# Side-chain replacements in a nanobody directed at a Verrucomicrobiales endonuclease

The target was an endonuclease from Verrucomicrobiales, possibly a single domain of it: MLTPTDIAEYGERHVEKWLIEHGYRCYHHKQLHGSKDLEARSDENNLLIHVSASLEPRHAPDLTQTDHDSVCARAMMLGFDPWMAQVQVDRHGDLFGEIEWKKLK

The starting binder was a 119-residue nanobody: QVQLVESGGGLVQAGGSLRLSCTASGRTFGILAVAWFRQAPGKEREFLATVQLGTTYTYYMDSVKGRFTISRDKGKNTVYLQMDSLKPEDTAVYYCTALDIGEYYIMYWGQGTQVTVSS

Predicted complex (target, then binder):
Amino acid sequence: MLTPTDIAEYGERHVEKWLIEHGYRCYHHKQLHGSKDLEARSDENNLLIHVSASLEPRHAPDLTQTDHDSVCARAMMLGFDPWMAQVQVDRHGDLFGEIEWKKLK
Amino acid sequence: QVQLVESGGGLVQAGGSLRLSCTASGRTFGILAVAWFRQAPGKEREFLATVQLGTTYTYYMDSVKGRFTISRDKGKNTVYLQMDSLKPEDTAVYYCTALDIGEYYIMYWGQGTQVTVSS
């Protein structure tokens, strides 16, 4: 049985794999109080990505206003583009459907 | 731990200038960048400008670009916000923040300094 921590870790691994396959180098940003952000760098652009994950069929949660503002502020200070990746996993931690990408403002 | 202290706020007439300072103390070796935010009564906190301490990167929001200048003094662990051509709508509490990219990617905040621009 997957714990909430397991679900988050699988979701992050899927997002990281997607980014690597699309030409990014990835670095993890640890956060107090929950979700980890990913830093993704390429020759074209640099991204700061908040990963939101859930066990299917539940939709991955949207960011709270506080988390949204935090990601956006850190992205501005880094000179990166802020994104959210929403991910569903199955009971085995495998990707369910496709990663949903949302650019944050 | 990192402590940030803002200073330089006050009352100024429209069209005037102020220079805010943000001095960092404590374990400052991991700080990548410093930014200024402001919050007017009844409004959300607004990002204004940032400077990275190890690069030439700076960034300004359009609302303050050309009027506000962020700069730093390496020797004093101090970051400045020079605010020129001030308008009543610039009235707010101004906060500095520091981004520590160490193990936990923590943002530190000062307590704020009041800026009041009279018409």

The site comprised a helical stretch of the target bearing Ala73, Arg74, Met76, Met77 and Leu78, the loop residue Gly79, and a strand running from His29 to Leu32. Residues are numbered sequentially along each chain, without an antibody numbering scheme. All structures and binding outcomes described here were computed, and none was measured. Each variant was made from, and compared with, the best design so far.

## The end of the helix and the neighbouring strand

The predicted effect of Y57N, in CDR2, on binding was negative. The binder's Tyr57 had donated a hydrogen bond to the backbone of target Met76 and rested against Gly79. The variant could not be docked with confidence; asparagine can also form hydrogen bonds, but probably lacked the reach and flat surface of the ring.

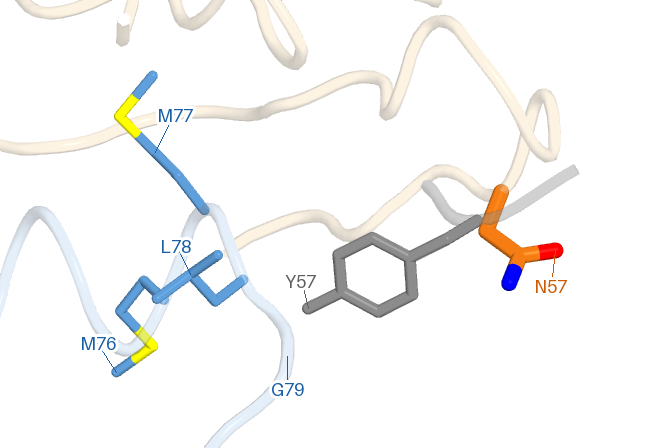
Y57N overlaid on the earlier pose near target Met76 and Gly79, with the old side chain gray, the new one orange and target residues blue. The close-ups each come from a single predicted structure, whose polar contacts are dashed; only those that persist from model to model count as bonds in the text.

When Q52E and Y105E were introduced, the modelled complex was far weaker, with no dependable pose. In CDR2, Gln52 had hydrogen-bonded to the backbone of target Met77 and Leu78, while Tyr105 of CDR3 had lain against target His29 and Leu78. Glutamate cannot donate hydrogen bonds to the carbonyls exposed at the end of a helix, nor can it imitate an aromatic ring, so either replacement could have been responsible.

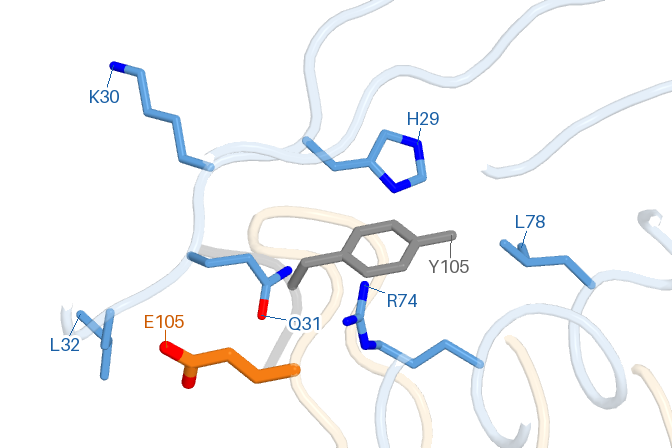
Y105E overlaid on the earlier pose, near target His29, Lys30 and Leu78.

The CDR3 pair T97R and L99P rendered the binder far less sticky in the prediction. Thr97 had only grazed target Met77, but Leu99 had nestled among target Arg74, Met77 and Leu78. No reliable complex emerged. Proline may have distorted the loop while removing this packing, and arginine brought bulk and charge close to a nonpolar patch.

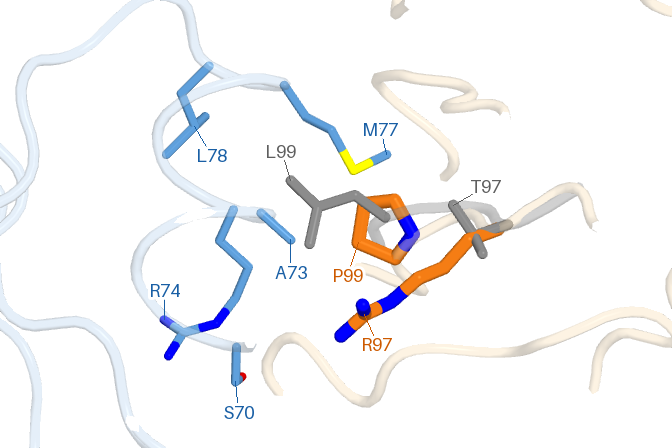
L99P and T97R overlaid on the earlier pose, near target Arg74, Met77 and Leu78.

For Q52L, E103Y, Y104Q and Y105N together, the computed consequence was a large loss of binding, and the binder's placement became uncertain. Leucine could not reproduce the hydrogen bonds of Gln52. Smaller amides replaced the rings of Tyr104, which had met target Lys30, and Tyr105, whereas Glu103 had scarcely reached that lysine. The individual contributions could not be separated.

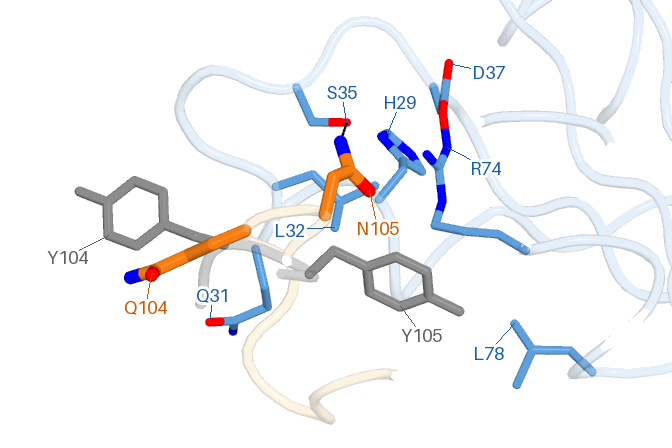
Y105N and Y104Q near target His29, Gln31 and Leu32.

## The face of the helix

The expected effect of T50V with L99A was strongly negative, and no convincing pose was obtained. Both the binder's Thr50, in CDR2, and its Leu99 had pressed on target Met77. Valine kept the shape of threonine without its hydroxyl, while alanine removed most of the leucine side chain. A cavity at position 99 was plausible, although neither replacement was tested alone.

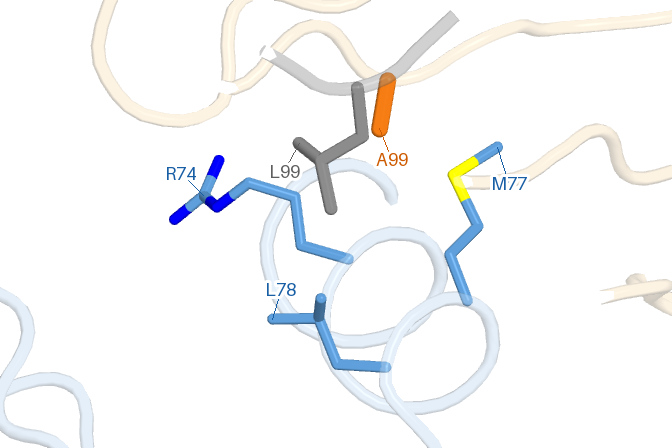
L99A facing target Arg74, Met77 and Leu78.

When M107Q was introduced into CDR3, the predicted complex was about as tight as before. The binder's Met107 had packed against target Arg74, and glutamine only brushed Arg74 and Met77. The methionine contact thus seemed to contribute little, and methionine was retained.

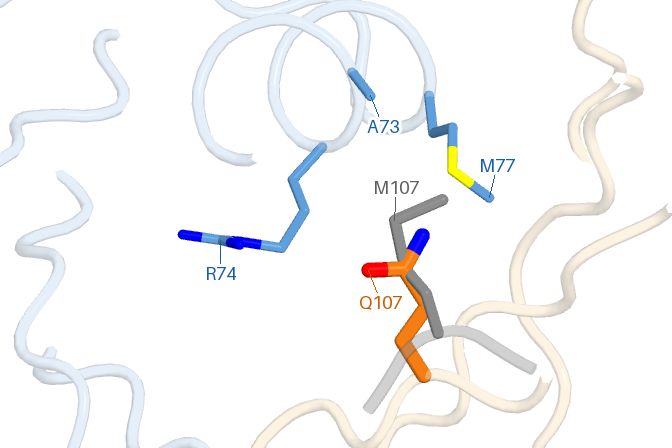
M107Q beside target Ala73, Arg74 and Met77.

L32F, in CDR1, made the binder stickier in the model. The binder's Leu32 had hardly reached target Leu78, whereas the larger phenylalanine packed against it. In addition, the binder's Tyr104 gained contact with target Gln31, and Tyr105 formed a main-chain hydrogen bond with the backbone of target Lys30. The ring appeared to fill a nonpolar gap and may have helped seat CDR3 against the strand. This variant became the best design so far.

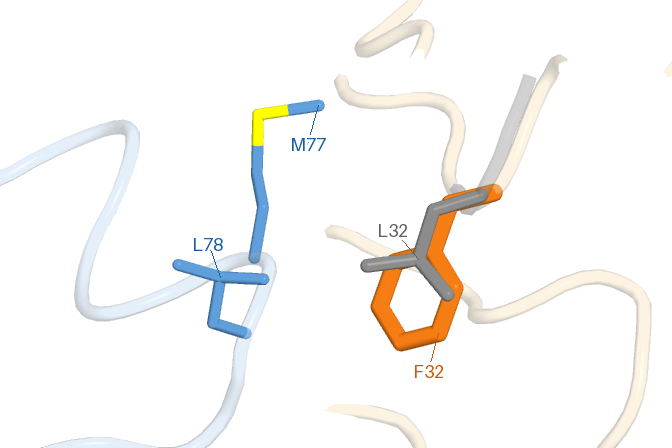
L32F beside target Met77 and Leu78.

The combination of F32V, A33S, V34A and Y57K led to a large predicted loss, with no trustworthy binding mode. In CDR1 it shrank the side chain newly packed on target Leu78, made Ala33 polar where it met target Met77, and trimmed Val34, which had been marginal to that contact. It also exchanged the ring over target Gly79 for a flexible, charged chain. Several of these changes could have loosened the fit.

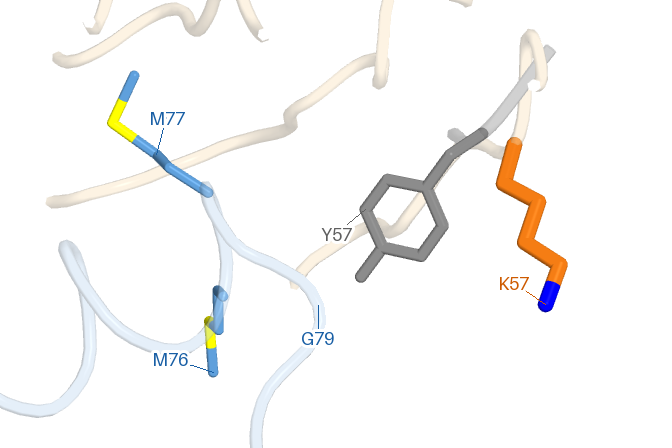
Y57K near target Met76, Met77 and Gly79.

## The strand edge and the peripheral loops

The modelled effect of Y57R, Y104N, Y105D and I106M was strongly negative, leaving the pose unresolved. The binder's Tyr104 had spanned target Lys30, Gln31 and Leu32, with Tyr105 against target His29 and Ile106 against target Leu32. Short polar residues probably could not cover the strand as the rings had, but the simultaneous loss of Tyr57 prevented a firm attribution.

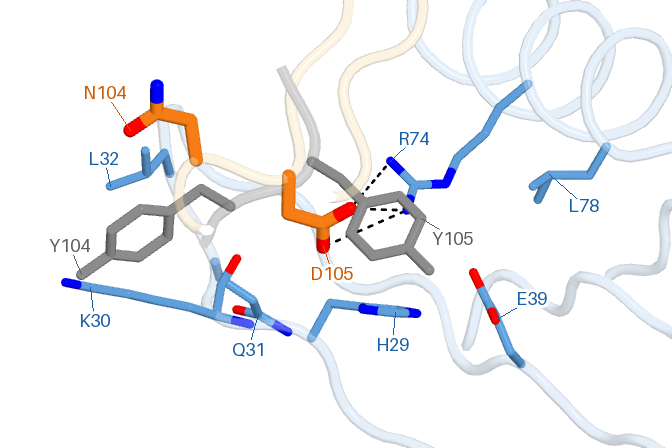
Y105D and Y104N along the target strand from His29 to Leu32.

With G30N in CDR1 and T55S in CDR2, the computed complex was essentially no different. Neither position made lasting contact with the target before or after replacement, which was consistent with their tolerance. The pair was not kept.

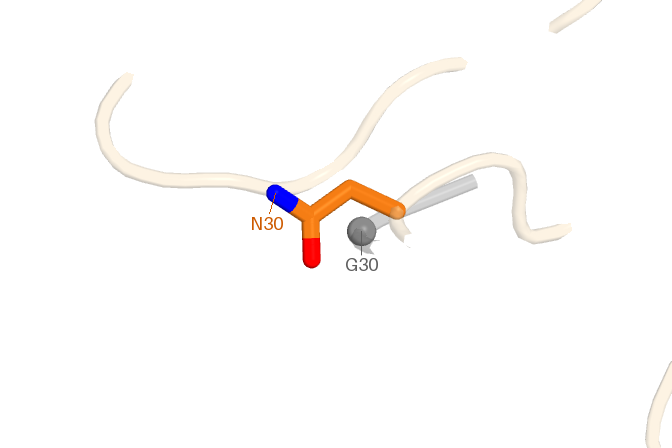
G30N, with no target residue near enough to be drawn.

T50W and Y104I left the binder far less sticky by prediction, and without a well-defined pose. Tryptophan was probably too large for the space Thr50 had occupied against target Met77. Isoleucine, though hydrophobic, lacked the broad face that Tyr104 had presented to the target strand. Either could have accounted for the result.

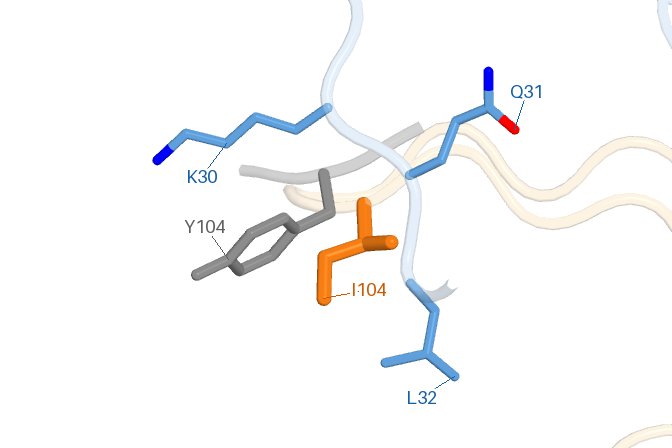
Y104I beside target Lys30, Gln31 and Leu32.

The predicted consequence of A35V, Y59S, A98D and Y105I was a large loss, again without a credible complex. The variant enlarged the binder's Ala35 where it touched target Met77, and put a charge at Ala98, which had just skimmed the same residue. It also removed the rings of Tyr59 and Tyr105 from target Met76 and His29, respectively. Crowding and lost packing may both have contributed.

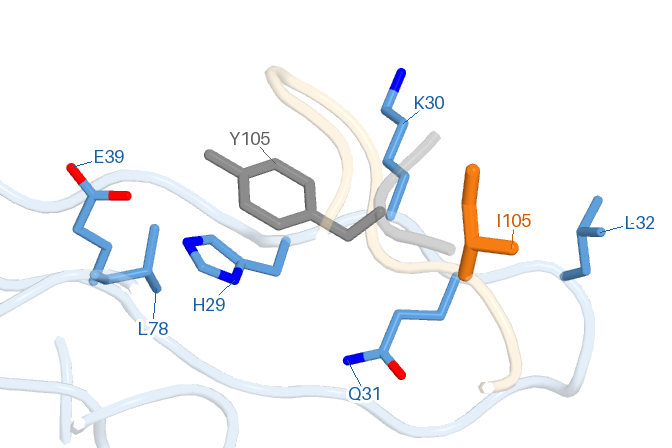
Y105I overlaid on the earlier pose, near target His29, Lys30 and Leu78.

## The surroundings of target Met77 and Arg74

The effect of T97M with L99V on computed binding was negative. Methionine packed on target Met77, which Thr97 had only grazed, but valine kept only the Met77 contact of Leu99 and no longer reached Leu78. The binder's Phe47 gained contact with target Ala73, while its Ala33, Glu44 and Tyr104 parted from target Met77, Gln65 and Gln31, respectively. Added packing at one point apparently did not compensate for losses across the interface.

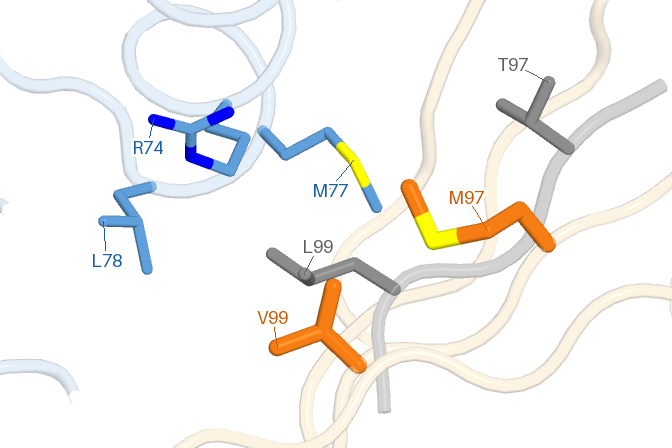
L99V and T97M facing target Arg74, Met77 and Leu78.

When A33W was introduced alone, the predicted complex was much weaker and its geometry unreliable. The methyl group of the binder's Ala33 had sat directly against target Met77. An indole ring probably took up the room that the methionine needed, illustrating how a larger hydrophobic residue can obstruct an existing fit.

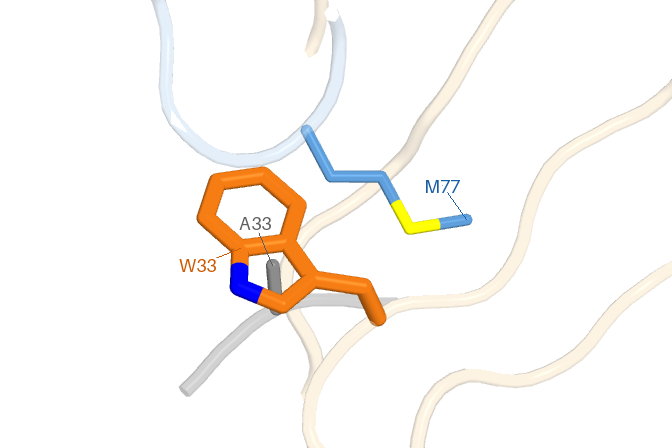
A33W next to target Met77.

T55S with M107V rendered the binder stickier in the calculation. Position 55 remained out of steady contact, and valine packed on target Arg74 as methionine had. The binder's Thr97 now packed on target Met77, and framework residues Arg45 and Trp109 met target Asp69, although Tyr57 lost its hydrogen bond to target Met76. The compact valine may have let the framework approach the helix. It was the likelier cause, since T55S had belonged to a neutral pair, but it was not isolated. Both replacements were carried forward.

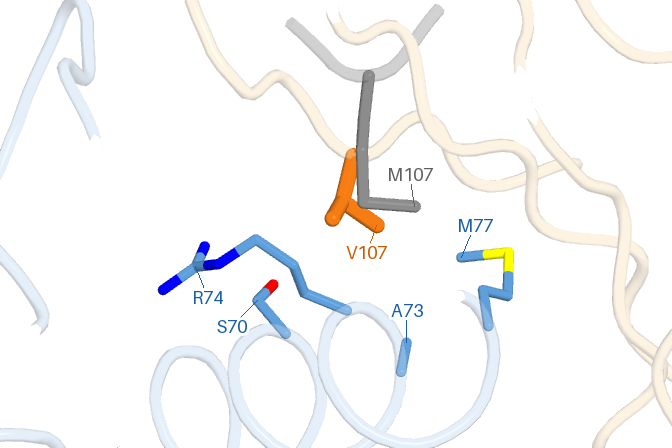
M107V beside target Ser70, Ala73, Arg74 and Met77.

The modelled consequence of F29S and G30N in CDR1, combined with I101T and E103I in CDR3, was a gain in binding. Positions 29, 30 and 101 had no persistent target contact in either design, and isoleucine at 103 skimmed target Lys30 just as glutamate had. The contacts therefore did not explain the gain. All four replacements entered the best design so far.

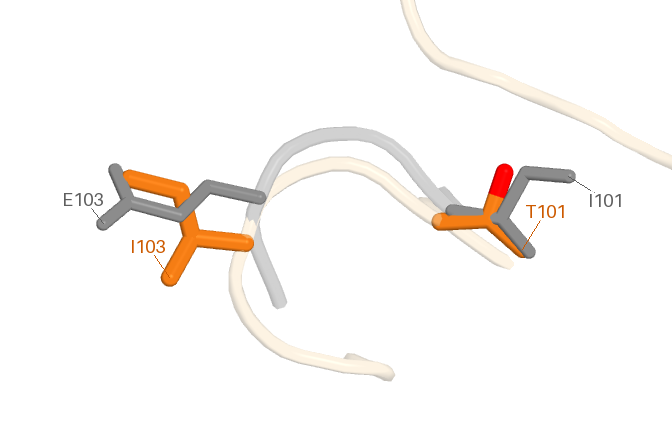
E103I and I101T, with no target residue within drawing range.

The predicted effect of V107A was negative. Val107 had by then packed on both target Arg74 and Met77; alanine held neither, and the pose shifted. The binder's Arg45 lost its packing and salt bridge with target Asp69, and Thr97 came away from Met77. New hydrogen bonds from Gln52 and Tyr57 to the target backbone, and contact between Phe47 and target Ala73, apparently did not make up the difference.

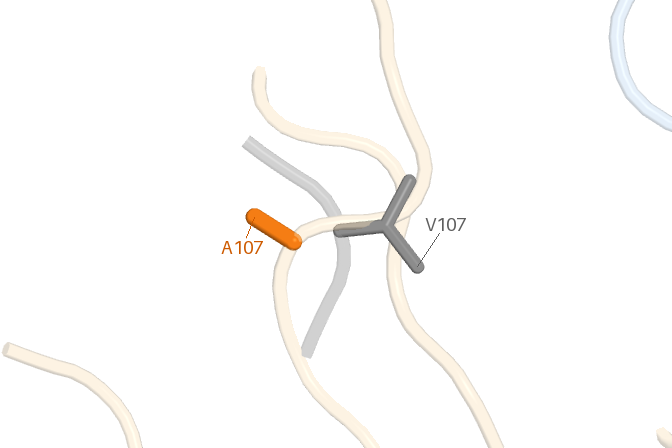
V107A, with the old binder laid onto the new pose and no target residue close enough to show.

When T50S was introduced, the computed complex was far weaker. The binder's Thr50 had packed on target Met77, but serine made no steady contact, and Arg45 also lost its packing on target Asp69. Because serine retains the hydroxyl, the missing methyl group was the likely cause.

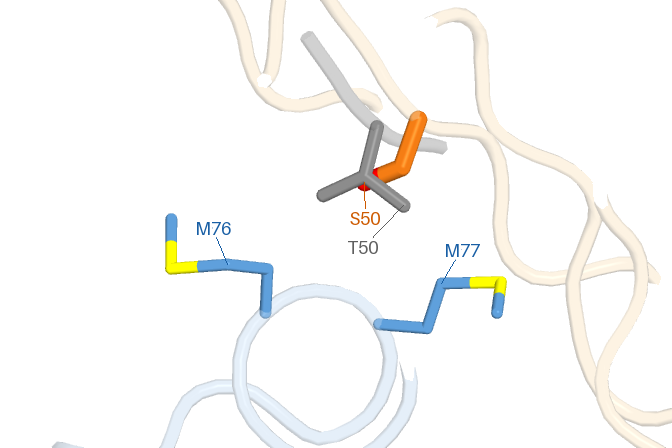
T50S near target Met76 and Met77.

V107T made the binder far less sticky in the model. Threonine only brushed target Arg74 and Met77, where valine had packed. The salt bridge from the binder's Arg45 to target Asp69 disappeared, as did the hydrogen bond from Trp109 to target Ser70, although Gln52 gained one to the backbone of target Leu78. The two side chains are similar in shape, which implicated the hydroxyl. The longer glutamine, tolerated earlier in place of methionine, may have been freer to turn its polar end away.

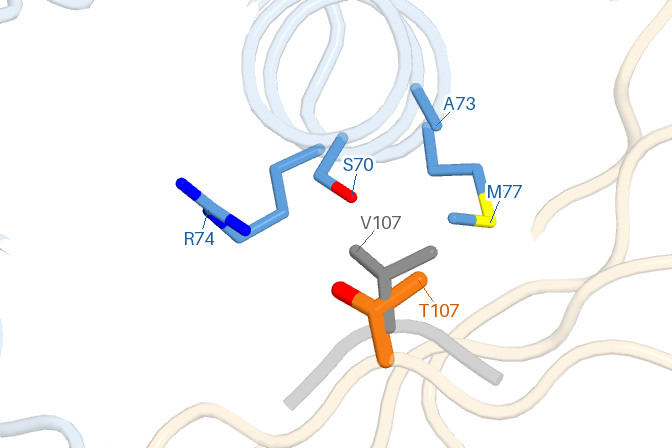
V107T beside target Ser70, Ala73, Arg74 and Met77.

## The interface as a whole

The best design overall carried F29S, G30N, L32F, T55S, I101T, E103I and M107V. It was predicted to bind far better than the starting nanobody, although its modelled interface was only moderately confident.

Its sequence was: QVQLVESGGGLVQAGGSLRLSCTASGRTSNIFAVAWFRQAPGKEREFLATVQLGSTYTYYMDSVKGRFTISRDKGKNTVYLQMDSLKPEDTAVYYCTALDTGIYYIVYWGQGTQVTVSS

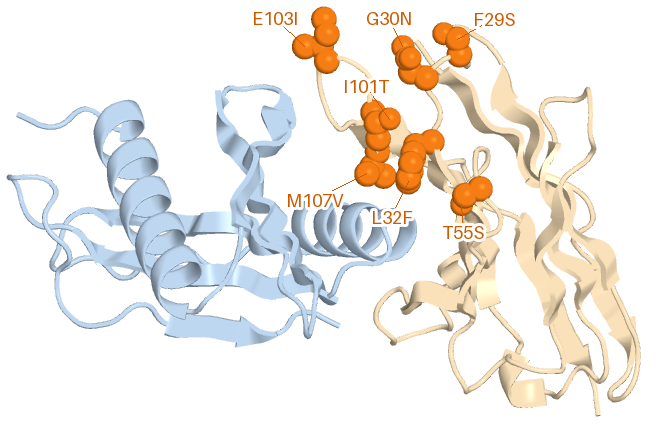
The final complex, with the target pale blue, the binder pale orange and side chains that differ from the start as orange spheres.

The predictions favored a close, largely nonpolar enclosure of target Met77, formed by the binder's Ala33, Ala35, Thr50, Thr97, Leu99 and Val107. Single replacements supported a small residue at 33, threonine over serine at 50, and valine over alanine or threonine at 107. They also favored aromatic rings at 32, against target Leu78, and at 57, over target Gly79.

Evidence from combined replacements was less direct, but argued for keeping Leu99, a hydrogen-bond donor at 52 for the end of the helix, Tyr59 against target Met76, and Tyr104 and Tyr105 along the target strand. The framework completed the modelled interface, with Phe37 and Phe47 on the helix, Arg45 paired with target Asp69, and Trp109 hydrogen-bonded to target Ser70. The changes to avoid, on these predictions, were crowding target Met77, trimming the nonpolar groups that met it, placing a short polar side chain at 107, and stripping the contacting tyrosines of their rings.